# Fitting a minibinder to a Mutator-like transposase domain

The surface covered by this binder is part helix and part loop. The helices present glutamines beside a patch of nonpolar and aromatic side chains, with a lysine nearby, while an adjoining loop offers backbone groups for hydrogen bonding. This surface belongs to a Mutator-like transposase domain-containing protein from Araneoidea, and the sequence shown may be a single domain of it.

Target sequence: MSVEDTYGLNSVTKFECISHVQKSVGSRLRKLKTKIKGLSGKGKLTNNFIDRLQNYYGIAVRSNVGNLTAMQQNVIAALYHCASSDKKPMHGQCLIGKESWCYFQRWVANGTKCSTKYAGVSNDVLNKIKPVYLEL

The binder is a 67-residue miniprotein with an N-terminal loop and three helices.

Starting design: QNHYFRFKQKDLDEAKAIFKAAKAKHGGRLTKAQFKEALRPFAEKAGLTDPDEFDLAVDFLHTMFSQ

The predicted pose of the binder on its target:
Amino acid sequence: MSVEDTYGLNSVTKFECISHVQKSVGSRLRKLKTKIKGLSGKGKLTNNFIDRLQNYYGIAVRSNVGNLTAMQQNVIAALYHCASSDKKPMHGQCLIGKESWCYFQRWVANGTKCSTKYAGVSNDVLNKIKPVYLEL
Amino acid sequence: QNHYFRFKQKDLDEAKAIFKAAKAKHGGRLTKAQFKEALRPFAEKAGLTDPDEFDLAVDFLHTMFSQ
């Protein structure tokens, strides 16, 4: 059975599958950190950043059960969201509106101009972690 | 101000068709550079004319459709 069939057809199975894939994201990222130079250290693929990636991955999947294209869009949007900073915002595909999981899109919807404490990661780090998302 | 050119379902379907066709044309592997050129007419039609926004959209869609 394909991932598409699983996520579209059985809600109980969907939640169990989501939990397993979400945990797999974290373990794959931690494994990658030990294999690839340049991912350790402040502002890079820290444990806190990995936890943040896992959390937003879970939100993107759970909020889009039954719509595979929207789920795929939001999963990748969540990756770019976590990588974003004030100097390099990459929120164009984040969910829009005052109820968004994305702080940037909430600020836009509210007509406010804010800054974030999140420093994101460089394009080098982003490009190095993308393969984990391609293997899911 | 306009940092939220979010693709609607119809746009994603069209972009995915372009991705698949370009991938087949290039032997089953598609680089971002190859995808960028295939996507350019779609981007112009959609009003995605700013070079930095276009580059980001190409990077995003290439990642999304390479899953």
């Amino acid at each position: 059975m394909s991932v598409e069939d699983t996520y579209g057809l059985n809600s109980v199975t969907k939640f169990e599958c989501i939990s397993h894939v979400q945990k797999s994201v974290g373990s794959r990222l931690r494994k990658l950190k030990t294999k690839i130079k340049g991912l350790s250290g402040k502002g890079k693929l820290t444990n806190n950043f990995i936890d943040r990636l896992q959390n937003y991955y879970g939100i993107a999947v759970r909020s889009n059960v039954g719509n595979l294209t929207a789920m795929q869009q939001n999963v990748i949007a969540a990756l770019y969201h976590c990588a974003s900073s004030d100097k390099k915002p990459m929120h164009g595909q984040c969910l829009i509106g005052k109820e968004s999981w994305c702080y940037f899109q909430r600020w836009v919807a509210n007509g406010t101009k804010c800054s974030t404490k999140y420093a994101g990661v460089s394009n080098d780090v982003l490009n190095k972690i993308k393969p984990v998302y391609l293997e899911l | 101000q306009n940092h939220y050119f979010r693709f609607k379902q119809k746009d994603l379907d069209e972009a995915k068709a372009i991705f698949k066709a370009a991938k087949a044309k290039h032997g089953g592997r598609l680089t971002k550079a190859q995808f960028k050129e295939a996507l350019r007419p779609f981007a112009e039609k959609a009003g995605l004319t700013d070079p930095d926004e276009f580059d980001l959209a190409v990077d995003f869609l290439h990642t999304m459709f390479s899953q």

Nothing here has been assayed: all structures and effects on binding are computed. Each round makes one or more replacements in the incumbent, the best design so far, and they are carried forward only if the variant displaces it.

## The binder's N-terminal loop and its helical neighbours

Round 1 combines H3F and Y4N in the loop, L12F in helix 1 and L56F in helix 3. H3 and Y4 rest on the target's F104 and V108, respectively, L12 on its T69 and Q73, and L56 on its Y80 and M90. Together, the changes greatly decrease the binder's predicted affinity. F3 moves to target P89, N4 only grazes the surface, F12 retains target Q73, and F56 keeps the leucine's partners. Binder F7 also loses its backbone hydrogen bonds to target Q73 and Q93, which suggests a less well seated loop.

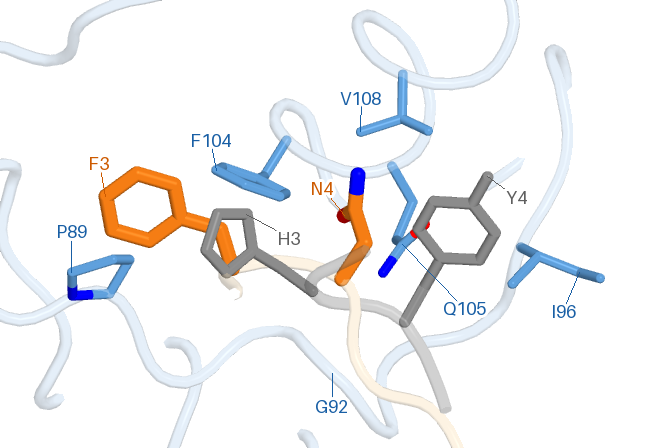
H3F and Y4N near target P89, F104 and V108, with old side chains in gray, new ones in orange and target residues in blue. In every panel, a dashed line is a polar contact in that particular model; some don't hold up in repeat predictions, and the text doesn't count them.

Round 2 tests R6Q. This loop arginine hydrogen bonds to target Q73, N74 and the backbone of Q93, and lies against both glutamines. The model suggests that R6Q hinders recognition of the target. Q6 rests on target I96 instead, and binder Q9 and L12 leave target T69. Glutamine can donate hydrogen bonds, but probably lacks the reach to bridge the same partners.

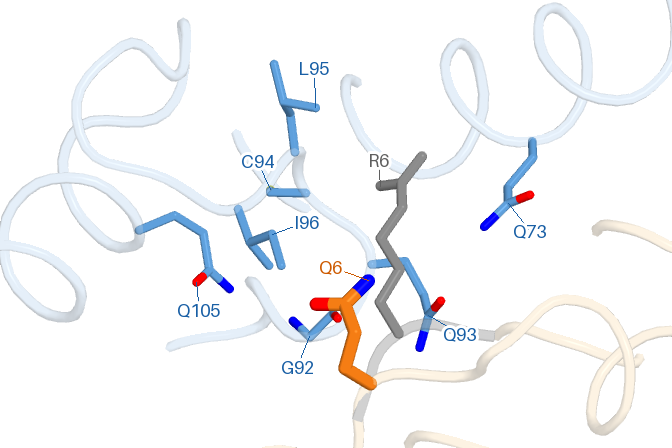
R6Q beside target Q73, Q93 and I96.

Round 3 makes H3V, F5L, R6S and, in helix 1, Q9K. H3 touches target F104, the F5 backbone bonds to target Q93, R6 links target Q73, N74 and Q93, and Q9 lies on target T69. In this variant, the binder's predicted hold is far weaker. No reliable bound arrangement emerges. Losing the arginine plausibly contributes, as in round 2, but its share cannot be separated.

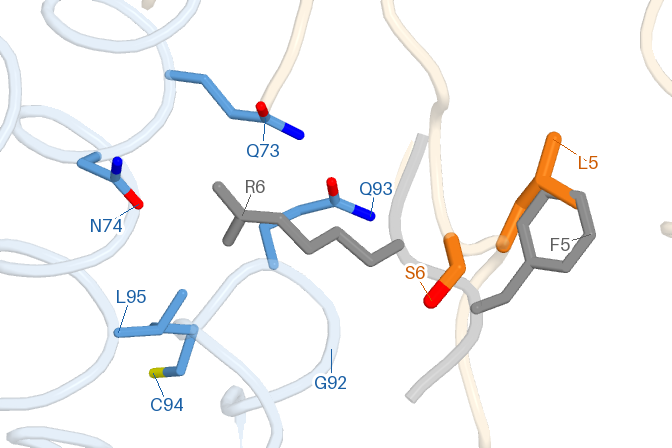
R6S and F5L, laid onto the incumbent's pose, near target Q73, N74 and Q93.

Round 4 brings together F5Y, K16A, L56E and F60N. F5 bonds through its backbone to target Q93, and K16 in helix 1 grazes target Q72. In helix 3, L56 covers target Y80 and M90, while F60 sits among target Q73, I76, A77, Y80 and Q93. Following these replacements, the target is expected to be bound far worse than by the incumbent. The model cannot place the variant with confidence. Polar side chains at 56 and 60 probably make poor partners for a largely nonpolar patch.

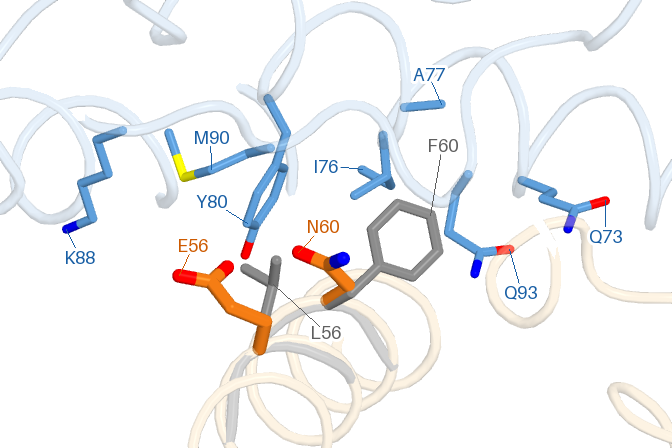
F60N and L56E, superimposed on the incumbent's pose, with target I76, Y80 and M90.

Round 5 introduces H3Y, Q9H, K16L and M64G. The first three positions touch target F104, T69 and, faintly, Q72, while M64 in helix 3 lies across target Q72, Q73 and I76. Under these replacements, computed affinity goes down sharply. The new contacts are uncertain. Glycine removes a packing side chain and tends to destabilize helices, so M64G is one plausible contributor.

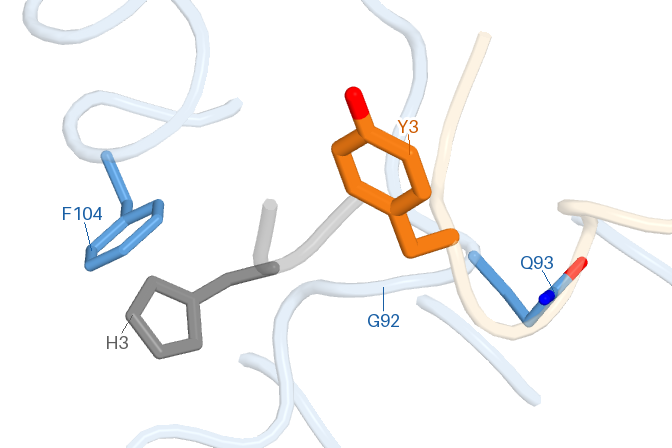
H3Y, laid onto the incumbent's pose, near target G92, Q93 and F104.

Round 6 tests R6Y, again replacing the arginine that bonds to target Q73, N74 and Q93. The modelled interaction loses strength against the incumbent. Like glutamine, tyrosine settles on target I96 without those hydrogen bonds. That such different side chains fare alike suggests the site favors arginine's flexible reach and branched donor group over bulk or polarity alone.

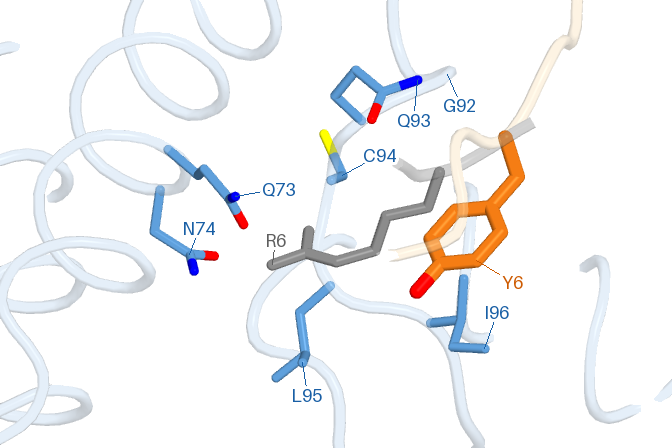
R6Y beside target Q73, N74, Q93 and I96.

## Helix 3 and the contacts around it

Round 7 combines H3S with D59Y, F60W and S66M in helix 3. D59 hydrogen bonds to target Y80 and forms a salt bridge with target K130. F60 fills the patch around target I76 and A77, H3 touches target F104, and S66 brushes target L134. The changes greatly decrease predicted affinity, and no dependable pose results. Tyrosine cannot preserve the charge pair, and tryptophan may crowd the phenylalanine's site.

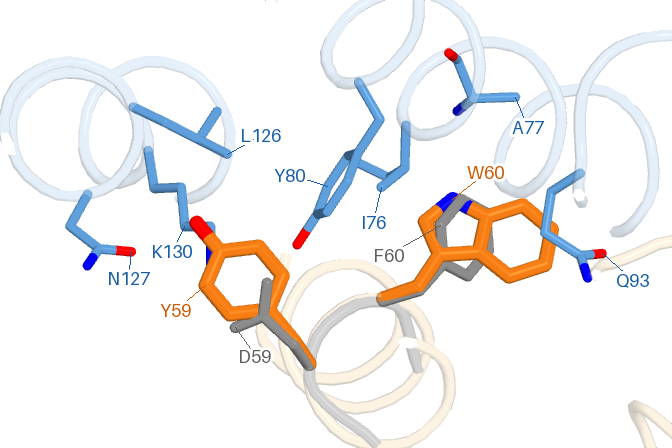
F60W and D59Y, overlaid on the incumbent's pose, with target I76, A77, Y80 and K130.

Round 8 makes Y4M, L12K, L56E and S66A. Y4 meets the target's V108, L12 its T69 and Q73, and L56 its Y80 and M90, while S66 just reaches its L134. The model suggests that this set severely hinders recognition. The bound geometry is unresolved. Both leucines become charged residues, which may be costly to shield from water.

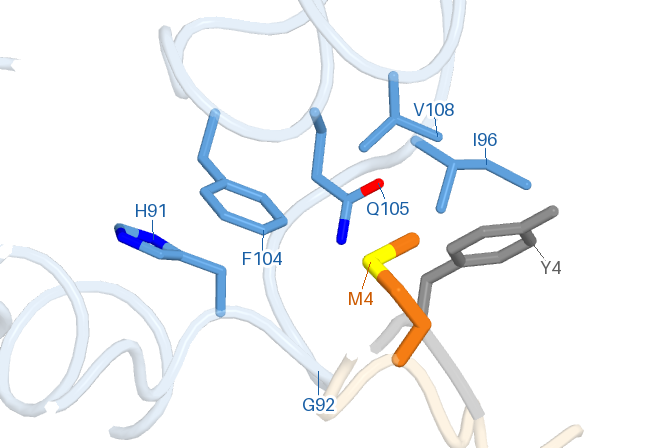
Y4M, laid onto the incumbent's pose, near target F104, Q105 and V108.

Round 9 introduces H3F, F7W, L12F and S66Q. F7 lies against target Q93 and bonds through its backbone to target Q73 and Q93. H3 meets the target's F104, L12 its T69 and Q73, and S66, lightly, its L134. The variant's predicted hold is much weaker, with no trustworthy placement. Larger rings at 7 and 12 might crowd the approach to target Q73.

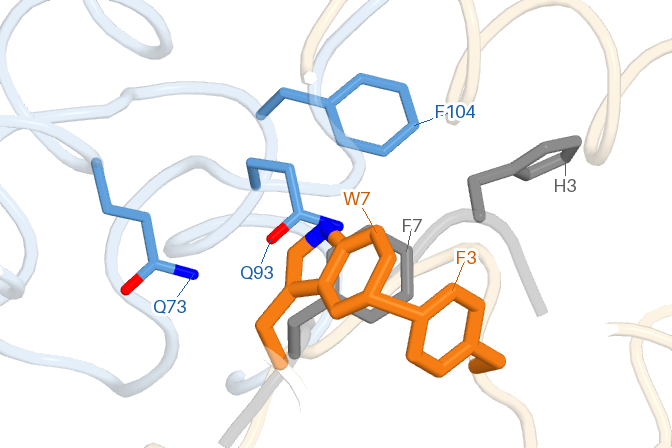
H3F and F7W, superimposed on the incumbent's pose, with target Q73, Q93 and F104.

Round 10 tests D59A, replacing the aspartate that engages target Y80 and K130. Following D59A, the target is expected to be bound far worse than by the incumbent. The model no longer finds a convincing complex. Since this replacement stands alone, it points to the carboxylate as an anchor, probably because one group both accepts a hydrogen bond and pairs with a positive charge.

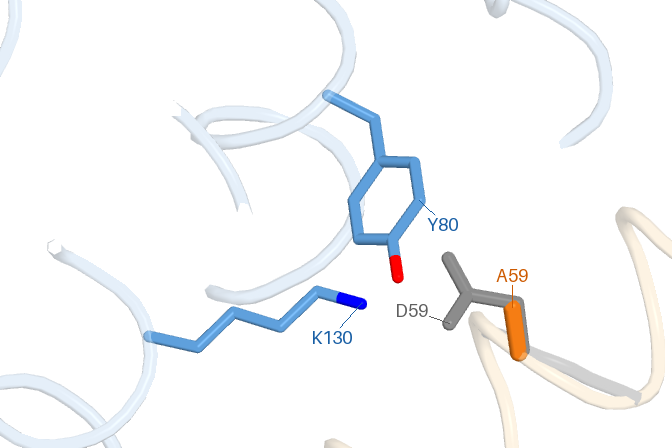
D59A, laid onto the incumbent's pose, beside target Y80 and K130.

Round 11 combines F5A, L12M, K16R and D59E. The F5 backbone bonds to the target's Q93, L12 lies on its T69 and Q73, K16 grazes its Q72, and D59 holds its Y80 and K130. Under these replacements, predicted affinity goes down steeply. The binder shifts: A5 meets target A70 and Q73, M12 retains target Q73, R16 has no lasting partner, and E59 scarcely reaches target K130. Keeping the charge at 59 may be insufficient, although the other replacements cloud that inference.

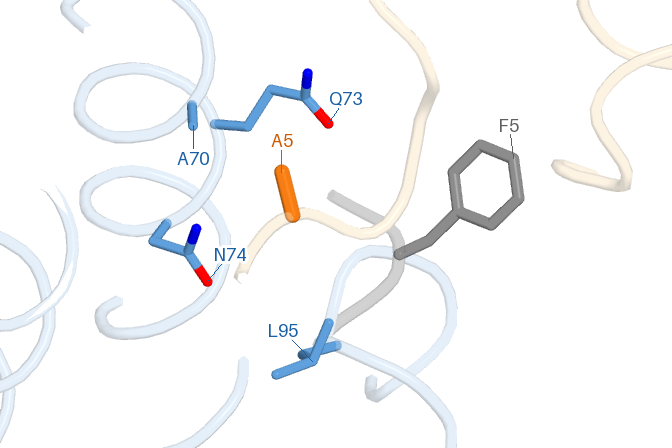
F5A near target A70, Q73 and N74, with the old binder laid onto the new pose.

## The rim of the interface

Round 12 tests K32L in helix 2, where the binder's lysine lies near the like charge of target K130. The modelled interaction keeps about the strength of the incumbent, so the starting design stays. L32 meets target L134 in a shifted pose. Binder R6 trades its bond to the backbone of target Q93 for one to G92, and binder F7 loses its backbone bonds. Relief of repulsion may be offset by this rearrangement.

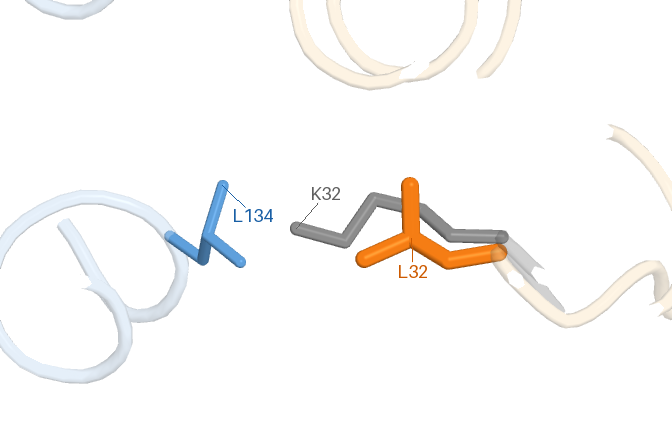
K32L beside target L134, with the old binder laid onto the new pose.

Round 13 makes Y4L, F7S, L12Q and, at the C-terminus, Q67W. Y4 touches the target's V108, F7 its Q73 and Q93, L12 its T69 and Q73, and Q67 its I76. The changes decrease predicted affinity. W67 spreads over target Q72, V75, I76 and L134, and Q12 hydrogen bonds to target Q73 and Q93. However, L4 disengages, S7 exchanges the backbone bonds for contact with target I96, and binder F60 leaves target Q73. The gains apparently fail to repay these losses.

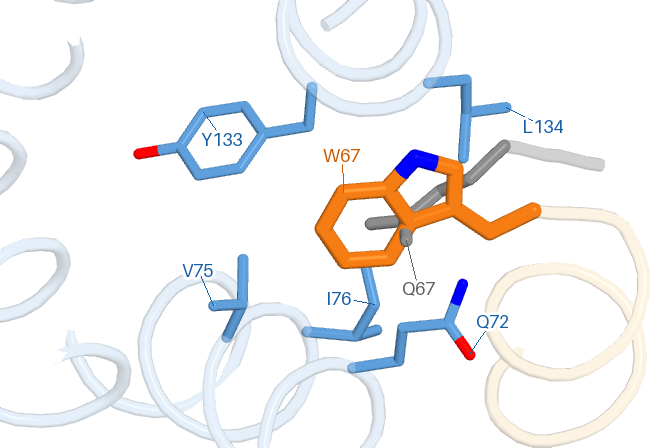
Q67W among target Q72, V75, I76 and L134.

Round 14 tests H3Q, replacing the loop histidine that rests on target F104. The model suggests that H3Q enhances recognition of the target, and the variant becomes the incumbent. Q3 has no persistent partner, but binder R6 gains a hydrogen bond between its backbone and that of target G92. Releasing the histidine contact may let the loop settle more favorably.

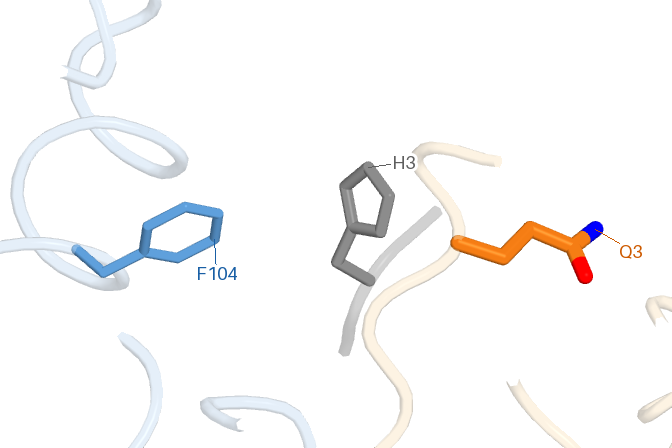
H3Q near target F104.

## The central patch and its surroundings

Round 15 adds Y4K, F7L, D59G and F60L to the H3Q design. Here Y4 rests on the target's G92 and F104, F7 bonds to its Q73 and Q93, D59 engages its Y80 and K130, and F60 covers the patch around its I76 and A77. The variant's computed hold is far weaker, and its position is uncertain. As with D59A, losing the carboxylate is a likely contributor, and leucine may underfill the phenylalanine's site.

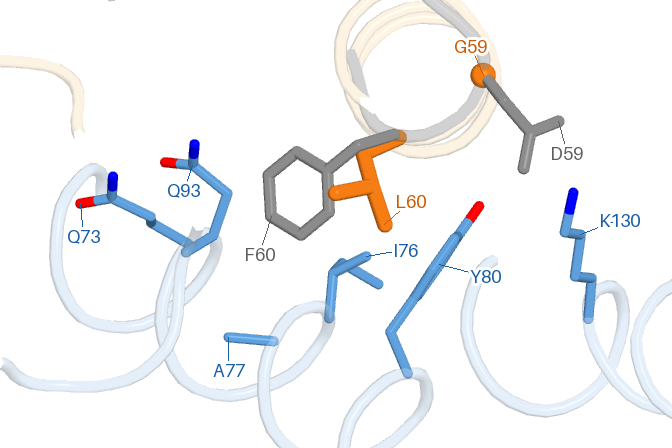
F60L and D59G, overlaid on the incumbent's pose, with target I76, A77, Y80 and K130.

Round 16 tests E53D, shortening a helix 3 side chain that makes no regular contact with the target. Following E53D, the target is predicted to be bound far worse than by the incumbent. D53 has no regular partner either, so the contacts do not explain the result.

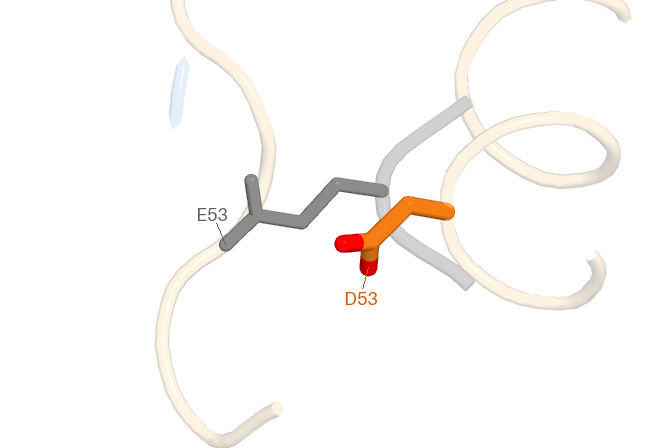
E53D, with no target residue close enough to be drawn.

Round 17 combines R6M, F7M, L56V and F60W. R6 hydrogen bonds to the target's Q73, N74, G92 and Q93, and F7 to its Q73 and Q93, while L56 and F60 both lie against its Y80. Under these replacements, modelled affinity goes down sharply. No well-defined complex emerges. Methionine lacks arginine's side-chain donors, and the reshaped helix 3 residues may fit poorly, so both main contact regions could be affected.

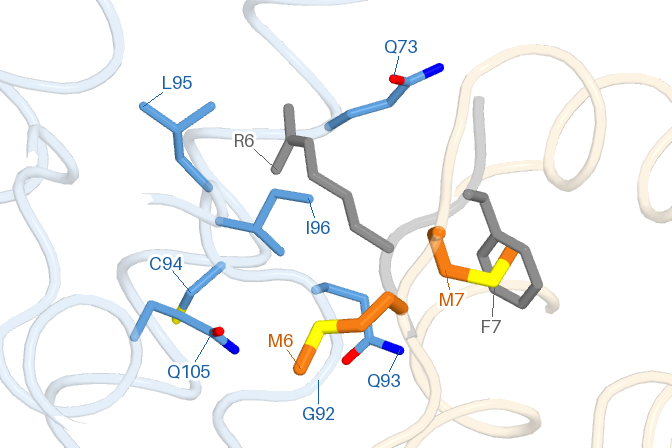
R6M and F7M near target Q73, G92, Q93 and I96.

Round 18 tests D59E alone, lengthening the acid that hydrogen bonds to target Y80 and pairs with target K130. The predicted interaction loses much strength against the incumbent. E59 keeps the salt bridge and still touches target Y80, but no longer hydrogen bonds to it. Binder R6 also loses its bonds to target Q73 and N74. Together with D59A, this suggests that the site needs a carboxylate at the distance aspartate provides.

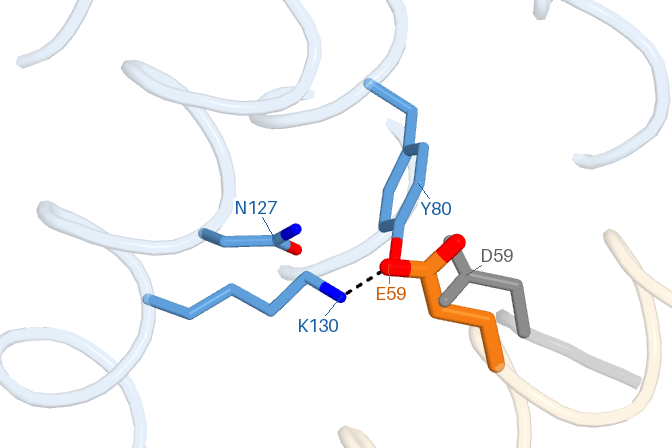
D59E beside target Y80, N127 and K130.

Round 19 makes Q3T and Y4H in the loop, D11E in helix 1 and E53D in helix 3. Of the old residues, only Y4 consistently touches the target, at G92 and F104. The changes increase predicted affinity, and all are carried forward. None of the new side chains has a steady partner, but binder Q67 gains a hydrogen bond to the backbone of target Y133. The benefit may be indirect and cannot be assigned to one replacement. E53D, strongly unfavorable alone, is accommodated here for reasons the contacts do not reveal.

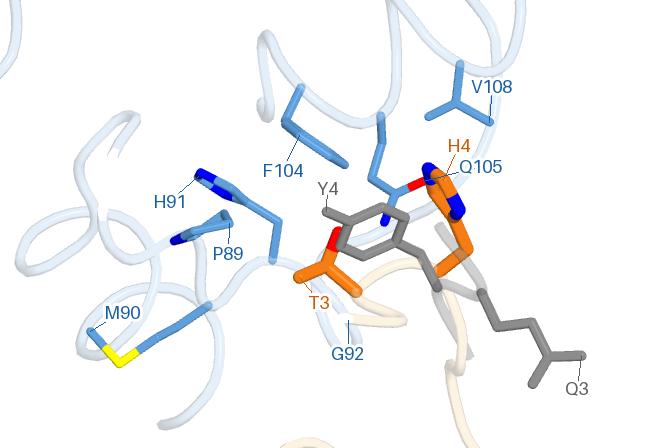
Y4H and Q3T near target P89, G92, F104 and V108.

## The interface as a whole

The best design is that of round 19, which carries H3T, Y4H, D11E and E53D relative to the start. It is predicted to bind far better than the starting design, and its interface is modelled with confidence.

Final design: QNTHFRFKQKELDEAKAIFKAAKAKHGGRLTKAQFKEALRPFAEKAGLTDPDDFDLAVDFLHTMFSQ

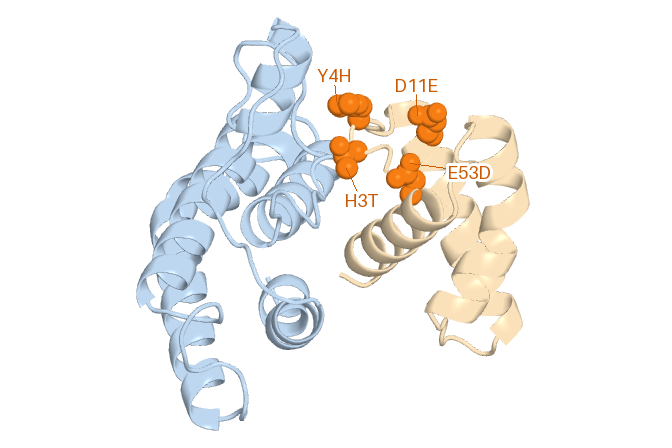
The final complex, with the target in pale blue, the binder in pale orange and side chains that differ from the start as orange spheres.

The predictions favor a binder with two anchoring regions. In the binder's loop, arginine at 6 reaches target Q73 and N74 and the backbone of G92 and Q93, supported by backbone hydrogen bonds from F5 and F7. In helix 3, aspartate at 59 joins target Y80 and K130. Single replacements support both of these preferences. Nonpolar side chains at binder positions 12, 56 and 64, and phenylalanine at 60, appear to suit the surface from target T69 to Y80 and M90, although that evidence comes only from combined replacements.

The predictions disfavor exchanging the arginine for glutamine or tyrosine, removing or lengthening the aspartate and, less certainly, putting polar groups or glycine at the packing positions. Extra bulk at the rim brings no assured gain. The favored designs keep both anchors intact and vary the periphery, with polar residues at binder positions 3 and 4 that need not grip the target at all.